Student: The target is an Rv3235 family protein from Saccharothrix.

Target sequence: MDARHFLFPLVEALSGRRPPRQLSGAFAPRALTTVAAAATPTRTRLGRYRLCHVSPDAAELAGTLHMPTKVRAFAARVERQGSRWHCTEFHLLP

Starting nanobody sequence: QVQLVESGGGSVQAGGSLRLSCAASGVTGSIVYMGWFRQAPGKQREFVAAIIVALGESYYADSVKGRFTITRDNAKNTMYLQMDSLKPEDTAVYYCNAVIWPGGKTLEQYWGQGTQVTVSS

Every structure and effect on binding here comes from computation, not experiment.

The binder's N97, in CDR3, grazes target P94. Would you expect N97->F to loosen the binder's hold?

Tutor: No, the predicted hold is about the same. F97 finds no lasting contact, and the starting design remains the parent.

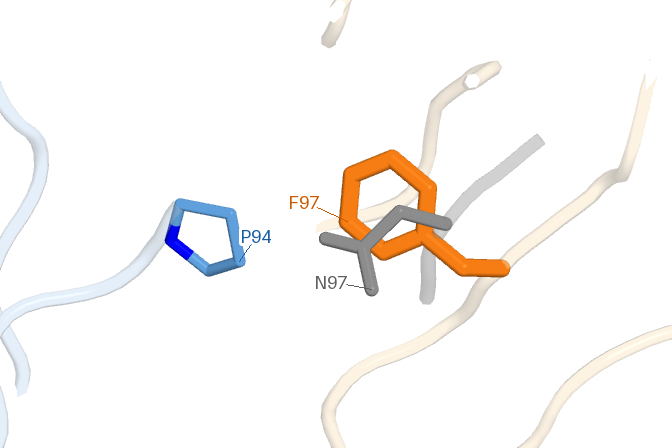
N97->F beside target P94, with the old side chain gray, the new one orange and target residues blue. In every panel, a dashed line is a polar contact in that particular model; the discussion ignores those that don't recur across predictions.

Student: Consider Y33->W, in CDR1, where the tyrosine rests against target A73, L93 and P94. Does it raise, lower or preserve binding?

Tutor: It preserves predicted binding, so the parent stays. W33 loses P94 but keeps A73 and L93, suggesting another aromatic ring can serve.

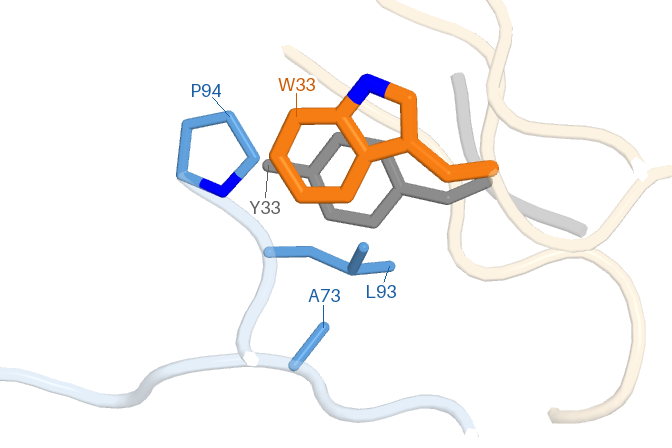
Y33->W with target A73, L93 and P94.

Student: CDR3's L107 lies against target A75 and H91. Would the L107->R mutant bind better or worse than the parent?

Tutor: Far worse, as modelled. No reliable bound arrangement emerges; perhaps a long, charged side chain suits this nonpolar contact poorly.

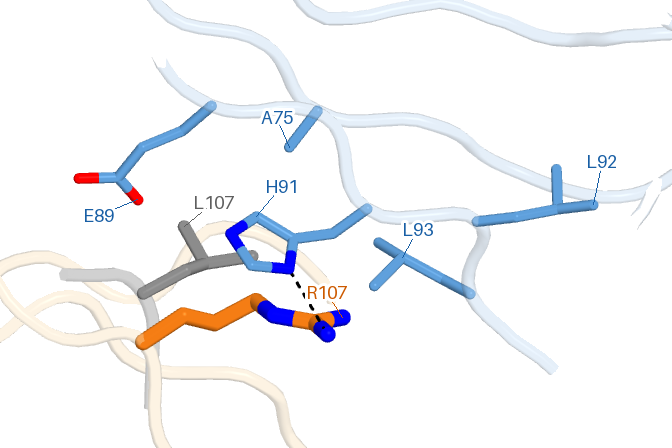
L107->R with target A75, E89, H91 and L93.

Student: Nearby, binder K105 leans on target R77. Does K105->H + L107->N leave binding intact?

Tutor: No, predicted binding is badly impaired, and the binder's placement is uncertain. Losing the hydrophobic leucine could explain it, but neither edit is isolated.

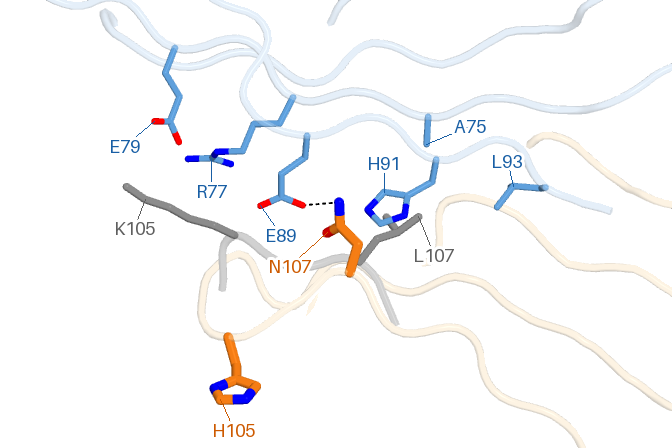
K105->H + L107->N with target A75, R77, E79 and H91.

Student: Were the binder to carry Y33->D, replacing the ring against target A73, L93 and P94, how would it fare?

Tutor: Likely far worse than the parent, with no dependable complex predicted. A small, charged aspartate presumably cannot cover that nonpolar patch as a ring does.

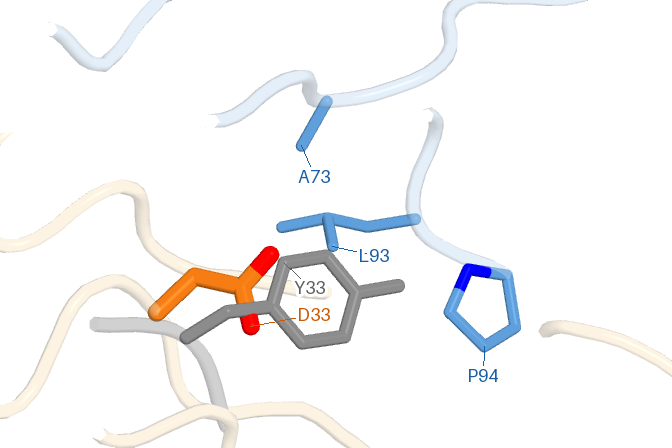
Y33->D with target A73, L93 and P94.

Student: In CDR2, I52 touches target A73, while S58 has no regular partner. Would the I52->V + S58->T mutant bind less well than the parent?

Tutor: No, it is predicted to bind about as well, and the pair is not kept. V52 brushes target T64 and A73, while T58 also lacks a partner.

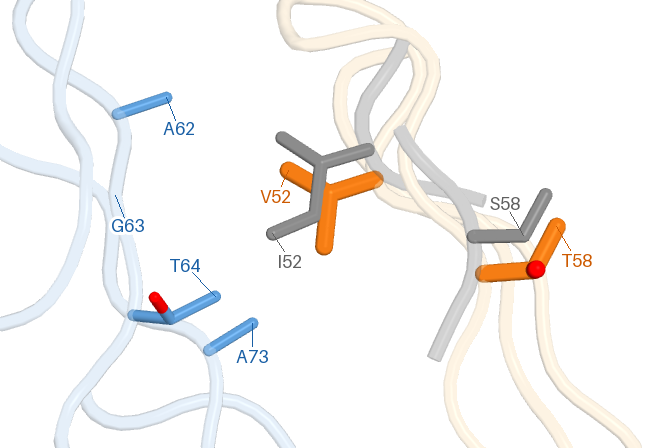
I52->V + S58->T with target A62, G63, T64 and A73.

Student: Would you expect L107->I, at the contact with target A75 and H91, to loosen the hold?

Tutor: No, the modelled hold is essentially unchanged, and the parent stays. I107 keeps only H91, so a hydrophobic side chain against that residue seems sufficient.

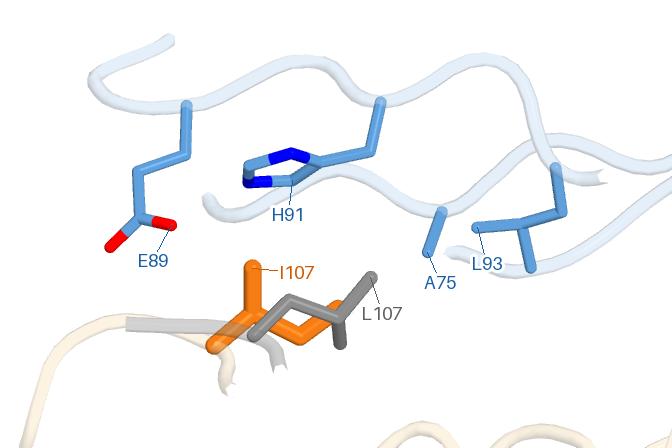
L107->I with target A75, E89, H91 and L93.

Student: Consider N97->S, back at the light contact with target P94. Does it raise, lower or preserve binding?

Tutor: It preserves computed binding and is not adopted. S97 makes no stable contact, and binder L107 leaves target A75; neither contact appears essential.

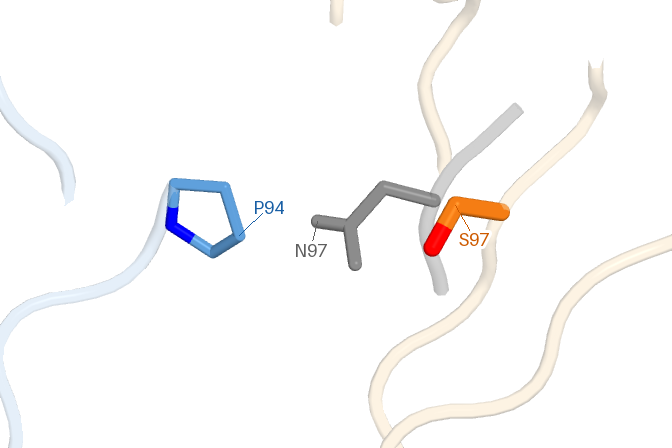
N97->S with target P94.

Student: CDR2's Y59 sits against target T64, V71 and A73. Would the Y59->F mutant bind better or worse?

Tutor: Neither; the prediction is about the same, so tyrosine stays. F59 retains V71 and A73 but not T64, suggesting the hydroxyl is dispensable in this parent.

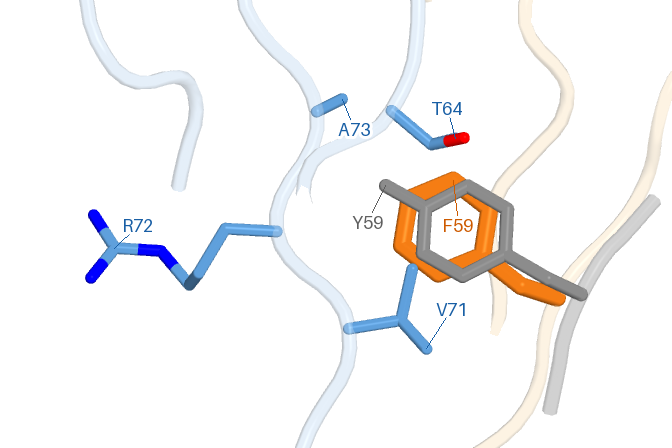
Y59->F with target T64, V71, R72 and A73.

Student: Does I52->V alone, shortening the side chain against target A73, leave binding intact?

Tutor: Yes, and it improves predicted binding, so this mutant becomes the parent. V52 lightly touches target A62, G63, T64 and A73, while binder L107 loses target A75. The smaller residue may let CDR2 settle better, though the contacts do not explain why the gain disappears alongside S58->T.

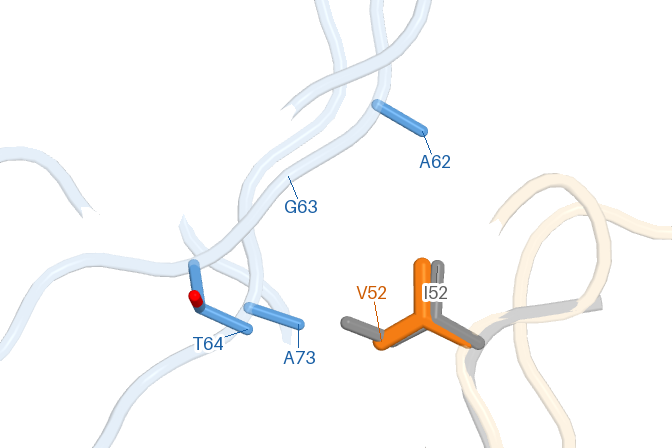
I52->V with target A62, G63, T64 and A73.

Student: CDR2's A54 makes a backbone hydrogen bond to target R50, and CDR3's Q109 rests on target P94. Were the binder to carry A54->S + Q109->V, how would it fare?

Tutor: Likely better than the parent, by prediction, and both edits carry forward. S54 keeps the backbone bond, V109 has no lasting contact, and binder W101 picks up target A75. Neither edit can be credited alone.

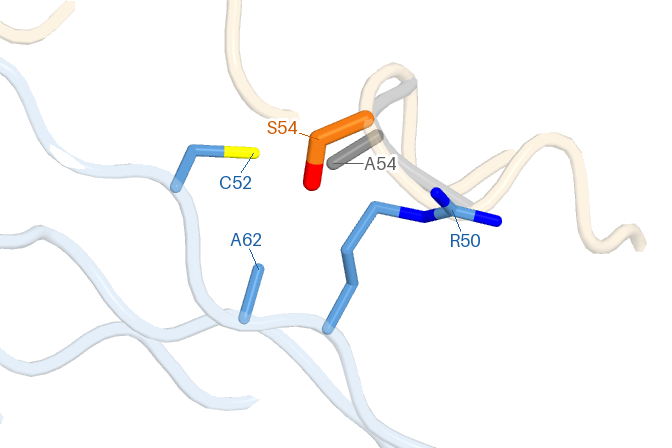
A54->S with target R50, C52 and A62.

Student: Binder Y33 still covers target A73, L93 and P94. Would the Y33->M mutant bind less well than this parent?

Tutor: Yes, far less well in the prediction, which cannot place it reliably. Methionine is hydrophobic but flexible; since tryptophan is tolerated, a broad, flat ring appears to matter.

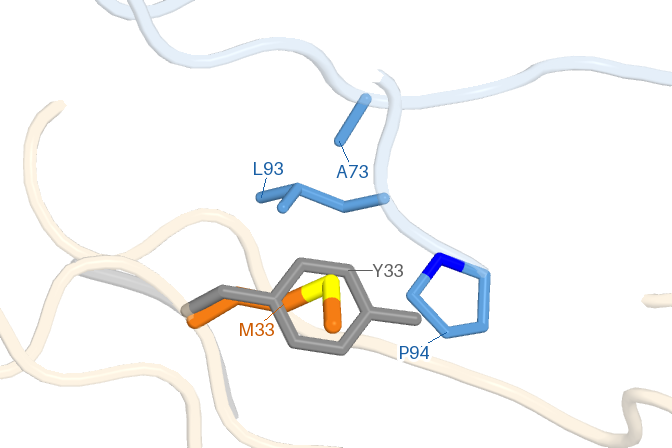
Y33->M with target A73, L93 and P94.

Student: CDR3's W101 spans target E60, A75, A76 and R77. Would you expect W101->K to loosen the hold?

Tutor: Yes, the predicted hold loosens sharply, leaving no trustworthy complex. Lysine might pair with E60, but probably cannot replace the ring's wide surface, and R77 could repel it.

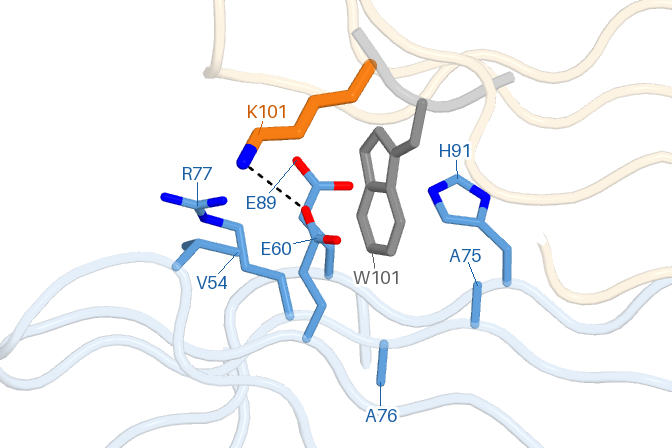
W101->K with target E60, A75, A76, R77 and E89.

Student: Consider E57->S, in CDR2, where the glutamate forms a salt bridge with target R48. Does it raise, lower or preserve binding?

Tutor: It greatly lowers computed binding. S57 hydrogen-bonds to R48, but the charge pairing is gone, as is binder Y59's hydrogen bond to the backbone of target A73. The salt bridge may also help position the loop.

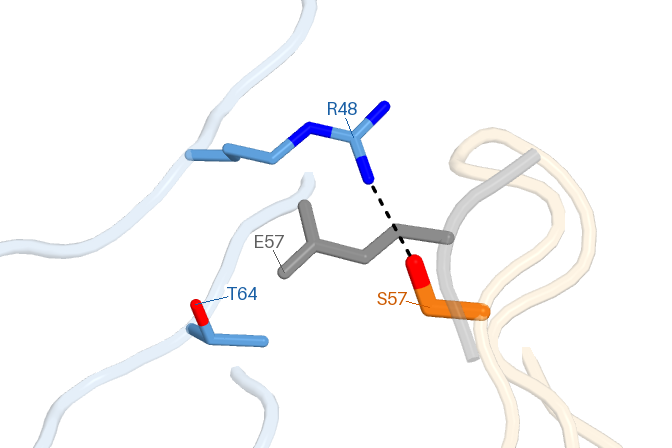
E57->S with target R48 and T64.

Student: CDR3's V99 touches target P94. Would the V99->Y mutant bind better or worse than the parent?

Tutor: Far better, as modelled, and it becomes the parent. Y99 reaches both L93 and P94 on the target. Elsewhere, binder F47 meets target P94, binder E57 hydrogen-bonds to target T64, and binder Y59 meets target R72. The larger ring plausibly fills spare room and seats the whole binder more closely.

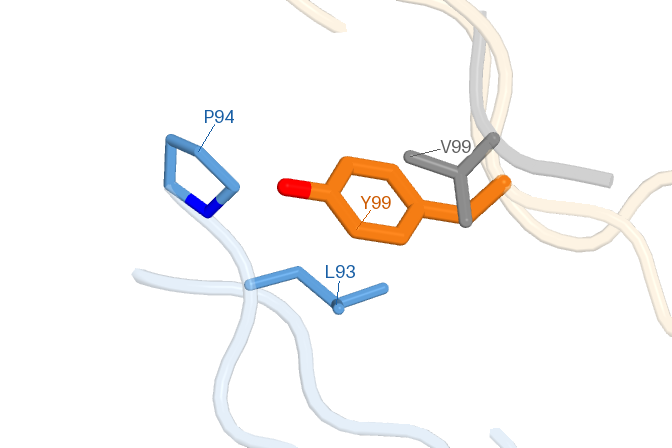
V99->Y with target L93 and P94.

Student: Binder S54 lies against target R50 and makes a backbone hydrogen bond to it. Does S54->Q leave binding intact?

Tutor: Yes, predicted binding is essentially untouched, and serine stays. Q54 only skims target R50, C52, E60 and A62, and binder Y59 loses target T64. The new light contacts may offset the losses.

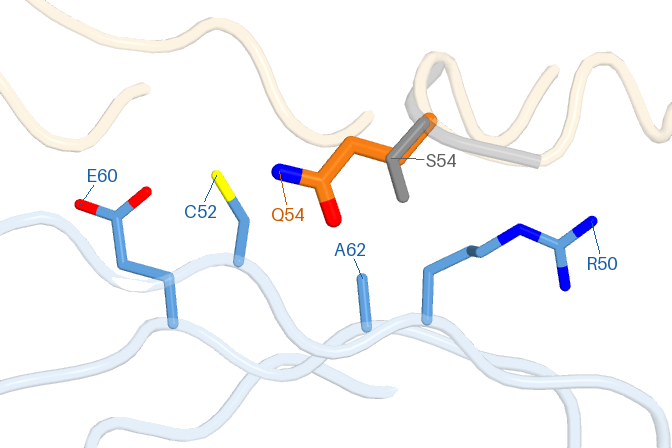
S54->Q with target R50, C52, E60 and A62.

Student: CDR2's G56 has no consistent target contact. Were the binder to carry G56->S, how would it fare?

Tutor: Likely on par with the parent, by prediction, so glycine stays. S56 also makes no lasting contact, which may explain the indifference.

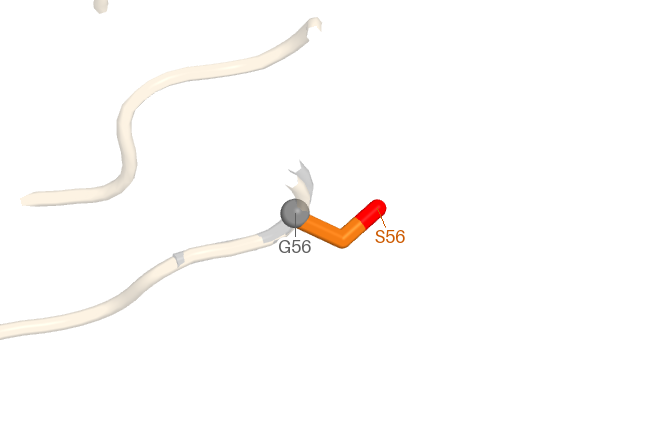
G56->S, with no target residue close enough to draw.

Student: Which design comes out best overall?

Tutor: The one carrying I52->V + A54->S + V99->Y + Q109->V. Its interface is modelled with confidence, and it is predicted to bind far better than the start.

Final sequence: QVQLVESGGGSVQAGGSLRLSCAASGVTGSIVYMGWFRQAPGKQREFVAAIVVSLGESYYADSVKGRFTITRDNAKNTMYLQMDSLKPEDTAVYYCNAYIWPGGKTLEVYWGQGTQVTVSS

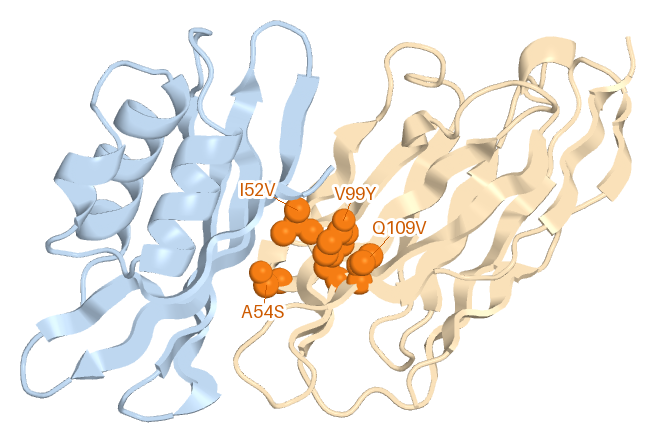
The final complex, with the target pale blue, the binder pale orange and side chains that differ from the start as orange spheres.

Student: What does this target want from a binder?

Tutor: The predictions favor aromatic rings around target A73, L93 and P94: tyrosine or tryptophan at binder position 33, tyrosine at 99, and tyrosine or phenylalanine at 59. They also favor binder W101 across target E60, A76 and R77, leucine or isoleucine at binder position 107 against target H91, and binder E57 paired with target R48. Valine is preferred to isoleucine at binder position 52, while 54, 56 and 97 tolerate the edits tried.

They argue against replacing the binder's rings at 33 or 101 with flexible or charged side chains, putting a charged or possibly any polar residue at 107, and giving up the negative charge at 57.